Scientist: A lone tryptophan sits on a strand in this site on the Yersinia enterocolitica membrane-bound lysozyme inhibitor of C-type lysozyme.

The target sequence is CSLVQPKNETLHYQCGGTKLTVMQDNKQDKVSLVLDGKQLTLPQVRAASGAKYSDNHYTFWSKGNTAFVERDEKVIINDCRLLTTPNDSILQGEDR

The starting antibody Fv is VH: QVQLVQSGAEVKKPGASVKVSCKASGYDLEYYFMHWVRQAPGQGLEWMGYIFSYFRDIKYNEKFKGKATMTSDTSASTAYMELSSLRSDDTAVYYCARSGRDSGALAYWGQGTTVTVSS VL: DIVMTQSPSTLSASVGDRVTITCKASQSVNKNVAWYQQKPGKAPKLLISDASNLQSGVPSRFSGSGSGTEFTLTISSLQPDDFATYFCQQDYDLLYTFGQGTKLEIK

Colleague: That is W61. Target residues take no prefix, while H: and L: mark the antibody's heavy and light chains, each numbered sequentially. All structures and binding effects here are computed predictions, not experimental findings.

Scientist: Each variant builds on the best design so far, the incumbent. True or false: relative to the start, H:R101Y in CDR-H3 would favor binding.

Colleague: False; predicted binding is far worse. H:R101 lies against E73 and forms a salt bridge with it. Tyrosine removes that charge, but the complex has no reliable pose, so the cause is uncertain.

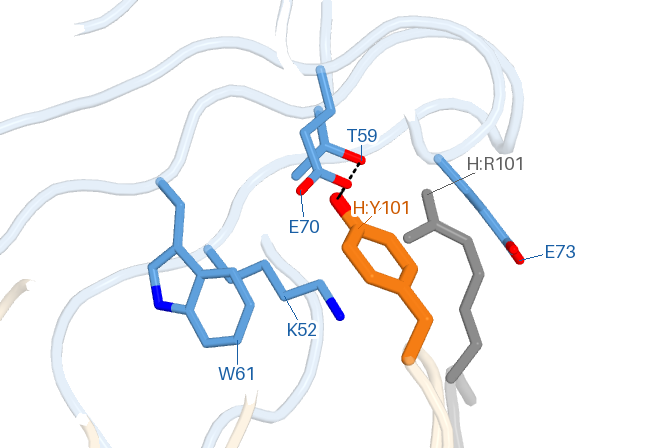
H:R101Y near K52, E70 and E73, with the old side chain gray, the new one orange and target residues blue. In every panel, a dashed line is a polar contact in that particular model; the text goes by what most predictions agree on, which may be fewer bonds.

Scientist: Does H:Y32R+H:F33P+H:R101L, spanning CDR-H1 and CDR-H3, outperform the incumbent?

Colleague: No, they are predicted to perform alike. H:R32 turns a glancing contact into a salt bridge with E70 and packing on W61, though near the like-charged K52. H:P33 keeps W61 but gives up A48 and S49. H:L101 still touches E73, whose salt bridge passes to H:R98. Gains and losses may cancel.

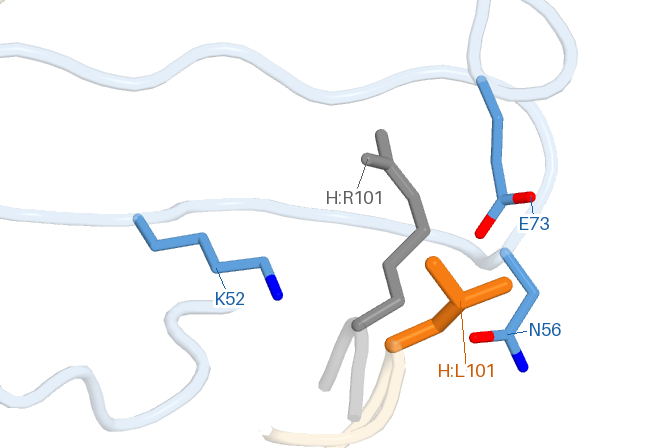
H:R101L with K52, N56 and E73, the old binder overlaid on the new pose.

Scientist: Does H:D57Y+L:N32W+L:D91Q hold the target more tightly?

Colleague: Seemingly not; its modelled grip loosens greatly, and its placement is uncertain. In the incumbent, H:D57 in CDR-H2 pairs with K63 and hydrogen-bonds to S49. L:N32 in CDR-L1 grazes R46, which also bonds to the backbone of L:D91 in CDR-L3. This variant cannot single out a culprit.

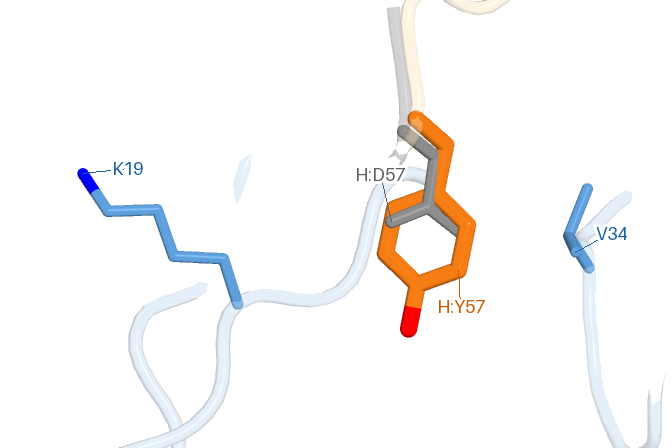
H:D57Y with K19 and V34, the old binder overlaid on the new pose.

Scientist: True or false: H:L29I+H:Y31F+L:L94S would favor binding.

Colleague: False; it is predicted to disfavor binding strongly, with no dependable pose. In CDR-H1, H:L29 has no lasting target contact, but H:Y31 rests on F68 and V75 and hydrogen-bonds to N78. L:L94 in CDR-L3 covers A48. Losing the tyrosine hydroxyl or the leucine's nonpolar surface could contribute.

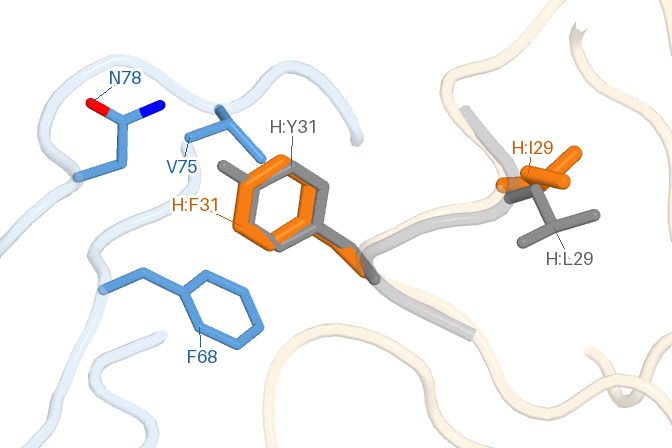
H:Y31F and H:L29I with F68, V75 and N78.

Scientist: Does H:Y54M in CDR-H2 outperform the incumbent?

Colleague: No, it underperforms badly in the predictions and cannot be placed with confidence. H:Y54 packs against A67 and F68 and hydrogen-bonds to the backbone of A67 and D79. Methionine has neither ring nor hydroxyl, so it probably cannot do both jobs.

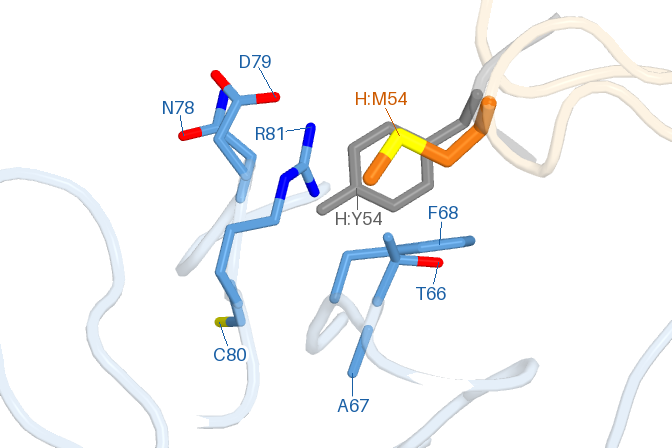
H:Y54M with A67, F68, D79 and C80.

Scientist: Does H:D57T hold on more tightly?

Colleague: Seemingly not; the computed grip is far looser, and no clear pose emerges. Threonine might still bond to S49, but it cannot form aspartate's salt bridge with K63, which suggests that the charge matters.

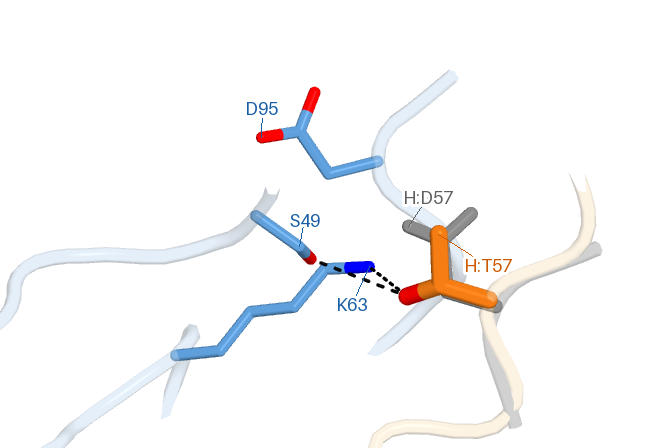
H:D57T with S49, K63 and D95.

Scientist: True or false: H:R101F would favor binding.

Colleague: False; predicted binding weakens. The ring contacts K52, T59, E70 and E73, and the residue's backbone bonds to K52, but the E73 salt bridge is gone. As with tyrosine, an aromatic ring alone seems a poor trade for positive charge.

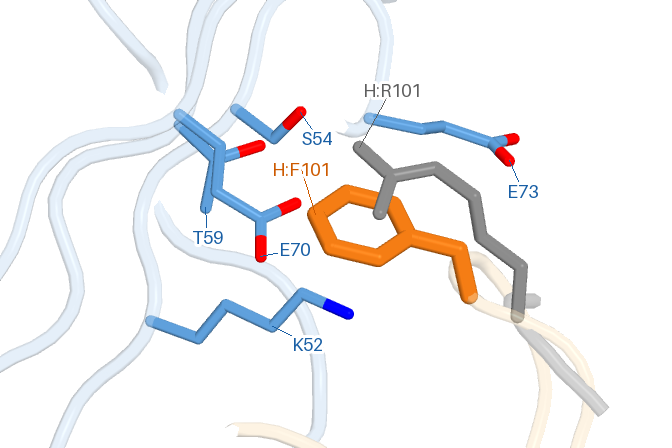
H:R101F with K52, T59, E70 and E73.

Scientist: Does H:Y31L outperform the incumbent?

Colleague: No, it is predicted to fall far short, without a trustworthy pose. Leucine cannot replace the hydrogen bond to N78 and may fit F68 and V75 less well than a flat ring.

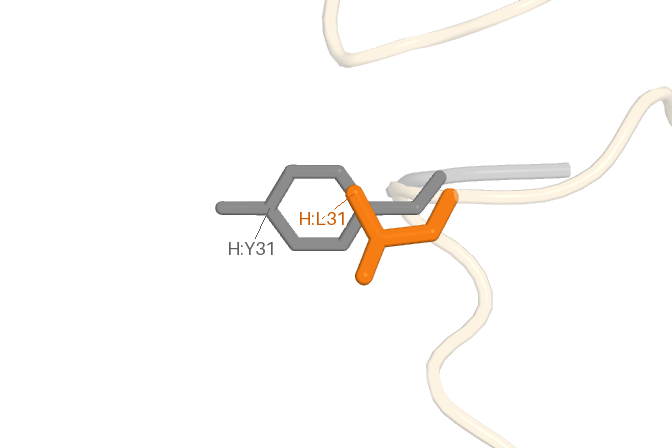
H:Y31L, the old binder overlaid on the new pose, with no target residue near enough to draw.

Scientist: Does L:L94M hold on more tightly?

Colleague: Seemingly not; its modelled grip stays similar. Methionine keeps leucine's contact with A48 and reaches A47 too, apparently to little effect. The start remains the incumbent.

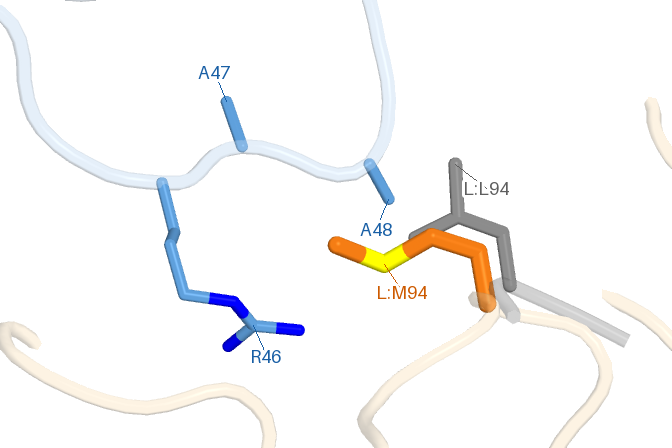
L:L94M with R46, A47 and A48.

Scientist: True or false: H:F33Q would favor binding.

Colleague: False; it is expected to disfavor binding. Phenylalanine sits against A48, S49 and W61, whereas glutamine only brushes the first two. The salt bridge between H:R101 and E73 also disappears, and both losses may count.

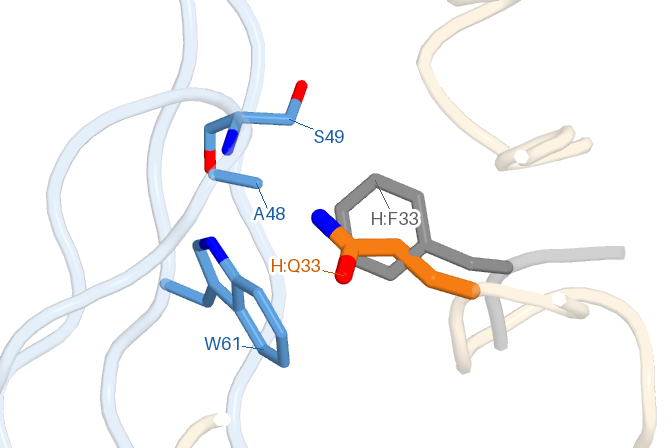
H:F33Q with A48, S49 and W61.

Scientist: Does H:G104L in CDR-H3 outperform the incumbent?

Colleague: Yes, predicted binding improves, and it becomes the incumbent. Glycine makes no steady contact, while leucine lies against R46 and A47, plausibly covering nonpolar surface on that target loop. Elsewhere, H:Y32 gains a hydrogen bond to E70, and the H:R101 backbone gains one to K52.

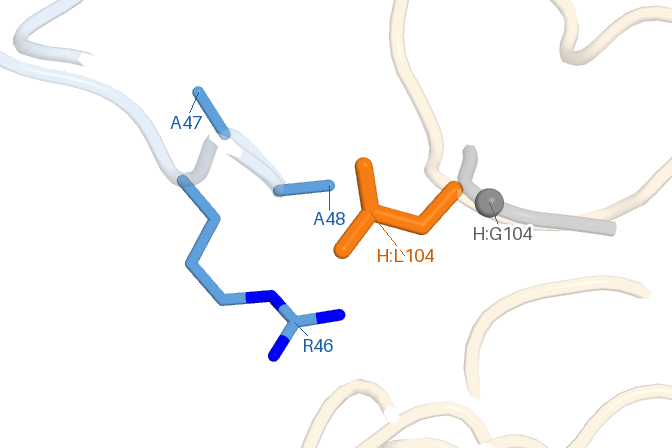
H:G104L with R46, A47 and A48.

Scientist: Does adding H:Y32R+H:R101H+L:N32Y tighten the hold?

Colleague: Seemingly yes, by a large predicted margin, and all three mutations carry forward. H:R32 replaces a hydrogen bond to E70 with a salt bridge. H:H101 preserves the contacts with K52 and E73, and L:Y32 rests on R46, as the asparagine does by this stage. Positive charge may be better placed at H:32, but no mutation is isolated, so none gets sole credit.

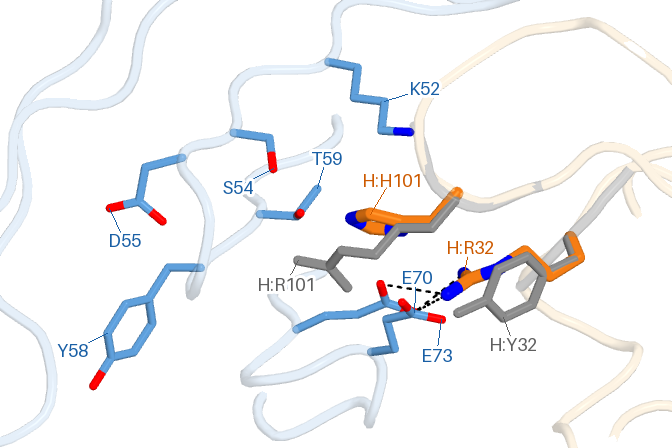
H:R101H and H:Y32R with K52, E70 and E73.

Scientist: True or false: H:F33E would favor binding.

Colleague: True; computed binding improves, making this the incumbent. Glutamate keeps the packing on A48 and S49 and adds hydrogen bonds to their backbone, whose amide groups suit a carboxylate. It gives up W61, which H:R32 now touches. That compensation may help explain the contrast with glutamine, whose variant lacks H:R32.

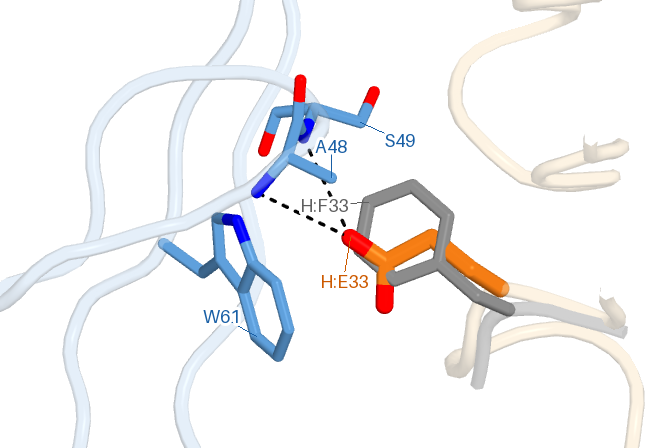
H:F33E with A48, S49 and W61.

Scientist: Does H:E33P+H:S99A+L:L94F outperform the incumbent?

Colleague: No, their predicted binding is alike, so the incumbent stays. Proline drops the bonds to A48 and S49 and only skims W61. L:F94 keeps A48 and adds the target's E94, while H:99 in CDR-H3 has no steady contact either way. The contacts do not show why the lost bonds cost so little.

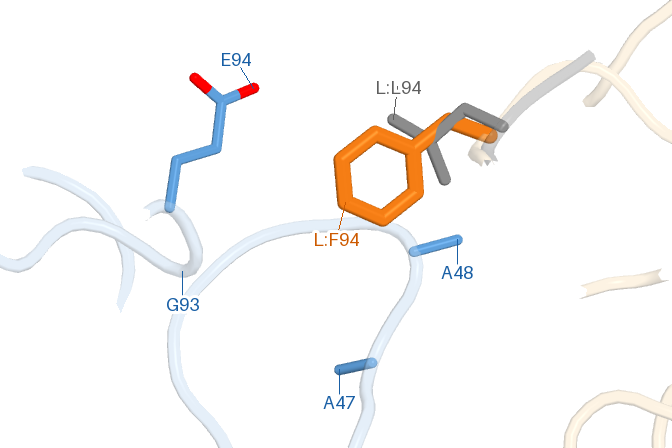
L:L94F with the target's A47, A48, G93 and E94.

Scientist: Does H:Y54S hold on more tightly?

Colleague: Seemingly not; its predicted grip loosens. Here tyrosine bonds to the backbone of A67, D79 and C80, while serine loses those bonds and scarcely reaches F68. Together with methionine, this suggests a need for a hydroxyl held out on a ring.

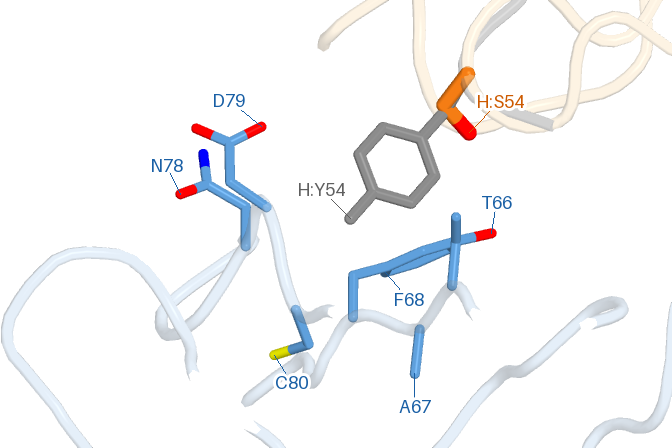
H:Y54S with A67, F68, D79 and C80.

Scientist: True or false: H:F52R in CDR-H2 would favor binding.

Colleague: False; modelled binding is much weaker. Phenylalanine nestles against S49, W61 and F68. Arginine bonds to S49 and retains W61 but loses F68, while H:E33 and H:Y50 lose backbone partners at S49 and A48, respectively. A flexible, charged side chain probably fits this aromatic patch poorly.

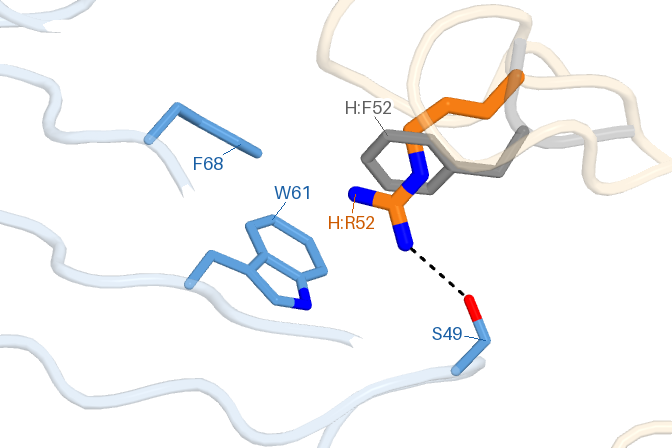
H:F52R with S49, W61 and F68.

Scientist: Does L:L94F alone outperform the incumbent?

Colleague: No, they perform alike in the predictions, and leucine stays. The ring extends from A48 to R46 and A47, but H:L104 loses A47 and H:E33 loses its packing on A48. Contact seems merely redistributed.

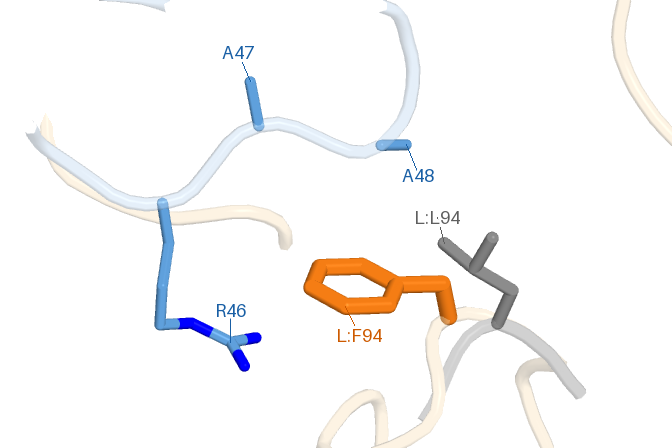
L:L94F with R46, A47 and A48.

Scientist: Does H:R32K+H:F55D+H:L104Q hold on more tightly?

Colleague: Seemingly not; the computed grip loosens sharply. H:K32 pairs with E70 and E73 but leaves W61, and H:Q104 still meets R46 and A47. In CDR-H2, H:D55 gains a salt bridge with K63 but surrenders phenylalanine's contacts with W61, S62 and F68. Uncovering the aromatic patch is a plausible cause, though the mutations are not separated.

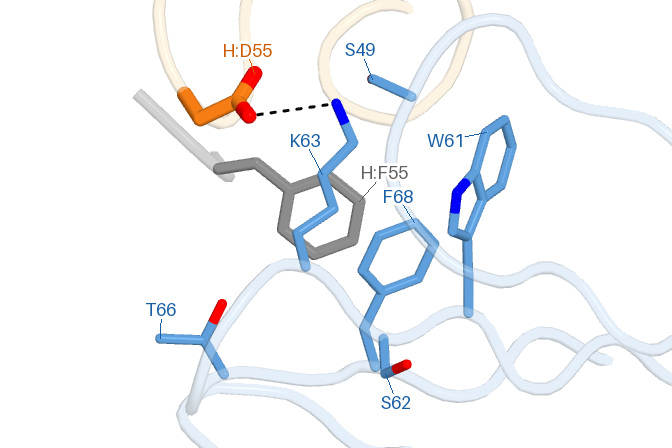
H:F55D with W61, S62, K63 and F68.

Scientist: True or false: H:E33P alone would favor binding.

Colleague: False; predicted binding is about unchanged, and glutamate stays. Proline only grazes A48 and W61, so glutamate's hydrogen bonds appear dispensable. New contacts may compensate, as H:F55 reaches T66 and L:D50 forms a salt bridge with R46.

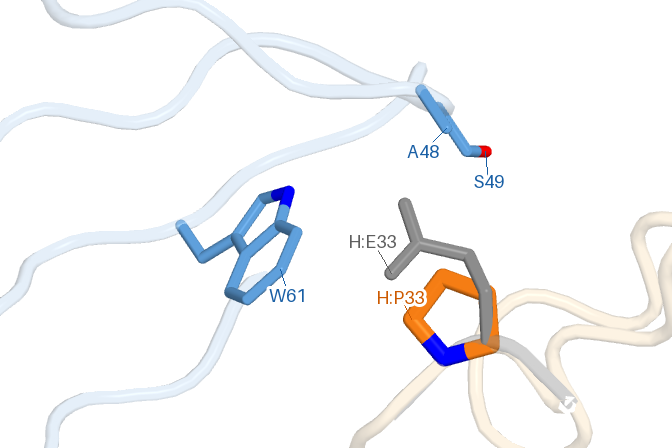
H:E33P with A48, S49 and W61.

Scientist: Which design ranks highest overall?

Colleague: The one carrying H:Y32R+H:F33E+H:R101H+H:G104L+L:N32Y. It is predicted to bind far better than the start, with a confidently modelled interface.

Its sequence is VH: QVQLVQSGAEVKKPGASVKVSCKASGYDLEYREMHWVRQAPGQGLEWMGYIFSYFRDIKYNEKFKGKATMTSDTSASTAYMELSSLRSDDTAVYYCARSGHDSLALAYWGQGTTVTVSS VL: DIVMTQSPSTLSASVGDRVTITCKASQSVNKYVAWYQQKPGKAPKLLISDASNLQSGVPSRFSGSGSGTEFTLTISSLQPDDFATYFCQQDYDLLYTFGQGTKLEIK

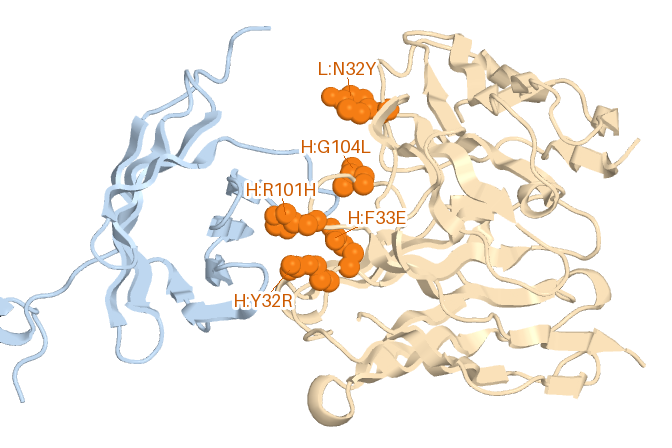
The whole final complex, with the target pale blue, the binder pale orange and side chains that differ from the start as orange spheres.

Scientist: What does this target want from a binder?

Colleague: The predictions favor aromatic cover for W61 and F68, supplied by H:F52 and H:F55. Beside them, tyrosines at H:31 and H:54 combine packing with hydrogen bonds, to N78 and the target backbone respectively. Complementary charges surround that core, with H:D57 facing K63 and H:R32 facing E70, the latter favored in combination with H:H101 and L:Y32.

Along the loop from R46 to S49, they favor leucine over glycine at H:104. With H:R32 present, glutamate and proline serve about equally at H:33, and L:94 accepts several large nonpolar side chains. The predictions argue against putting charge in the aromatic core, replacing the tyrosines at H:31 or H:54, neutralizing H:D57, or swapping H:R101 for phenylalanine or tyrosine on its own.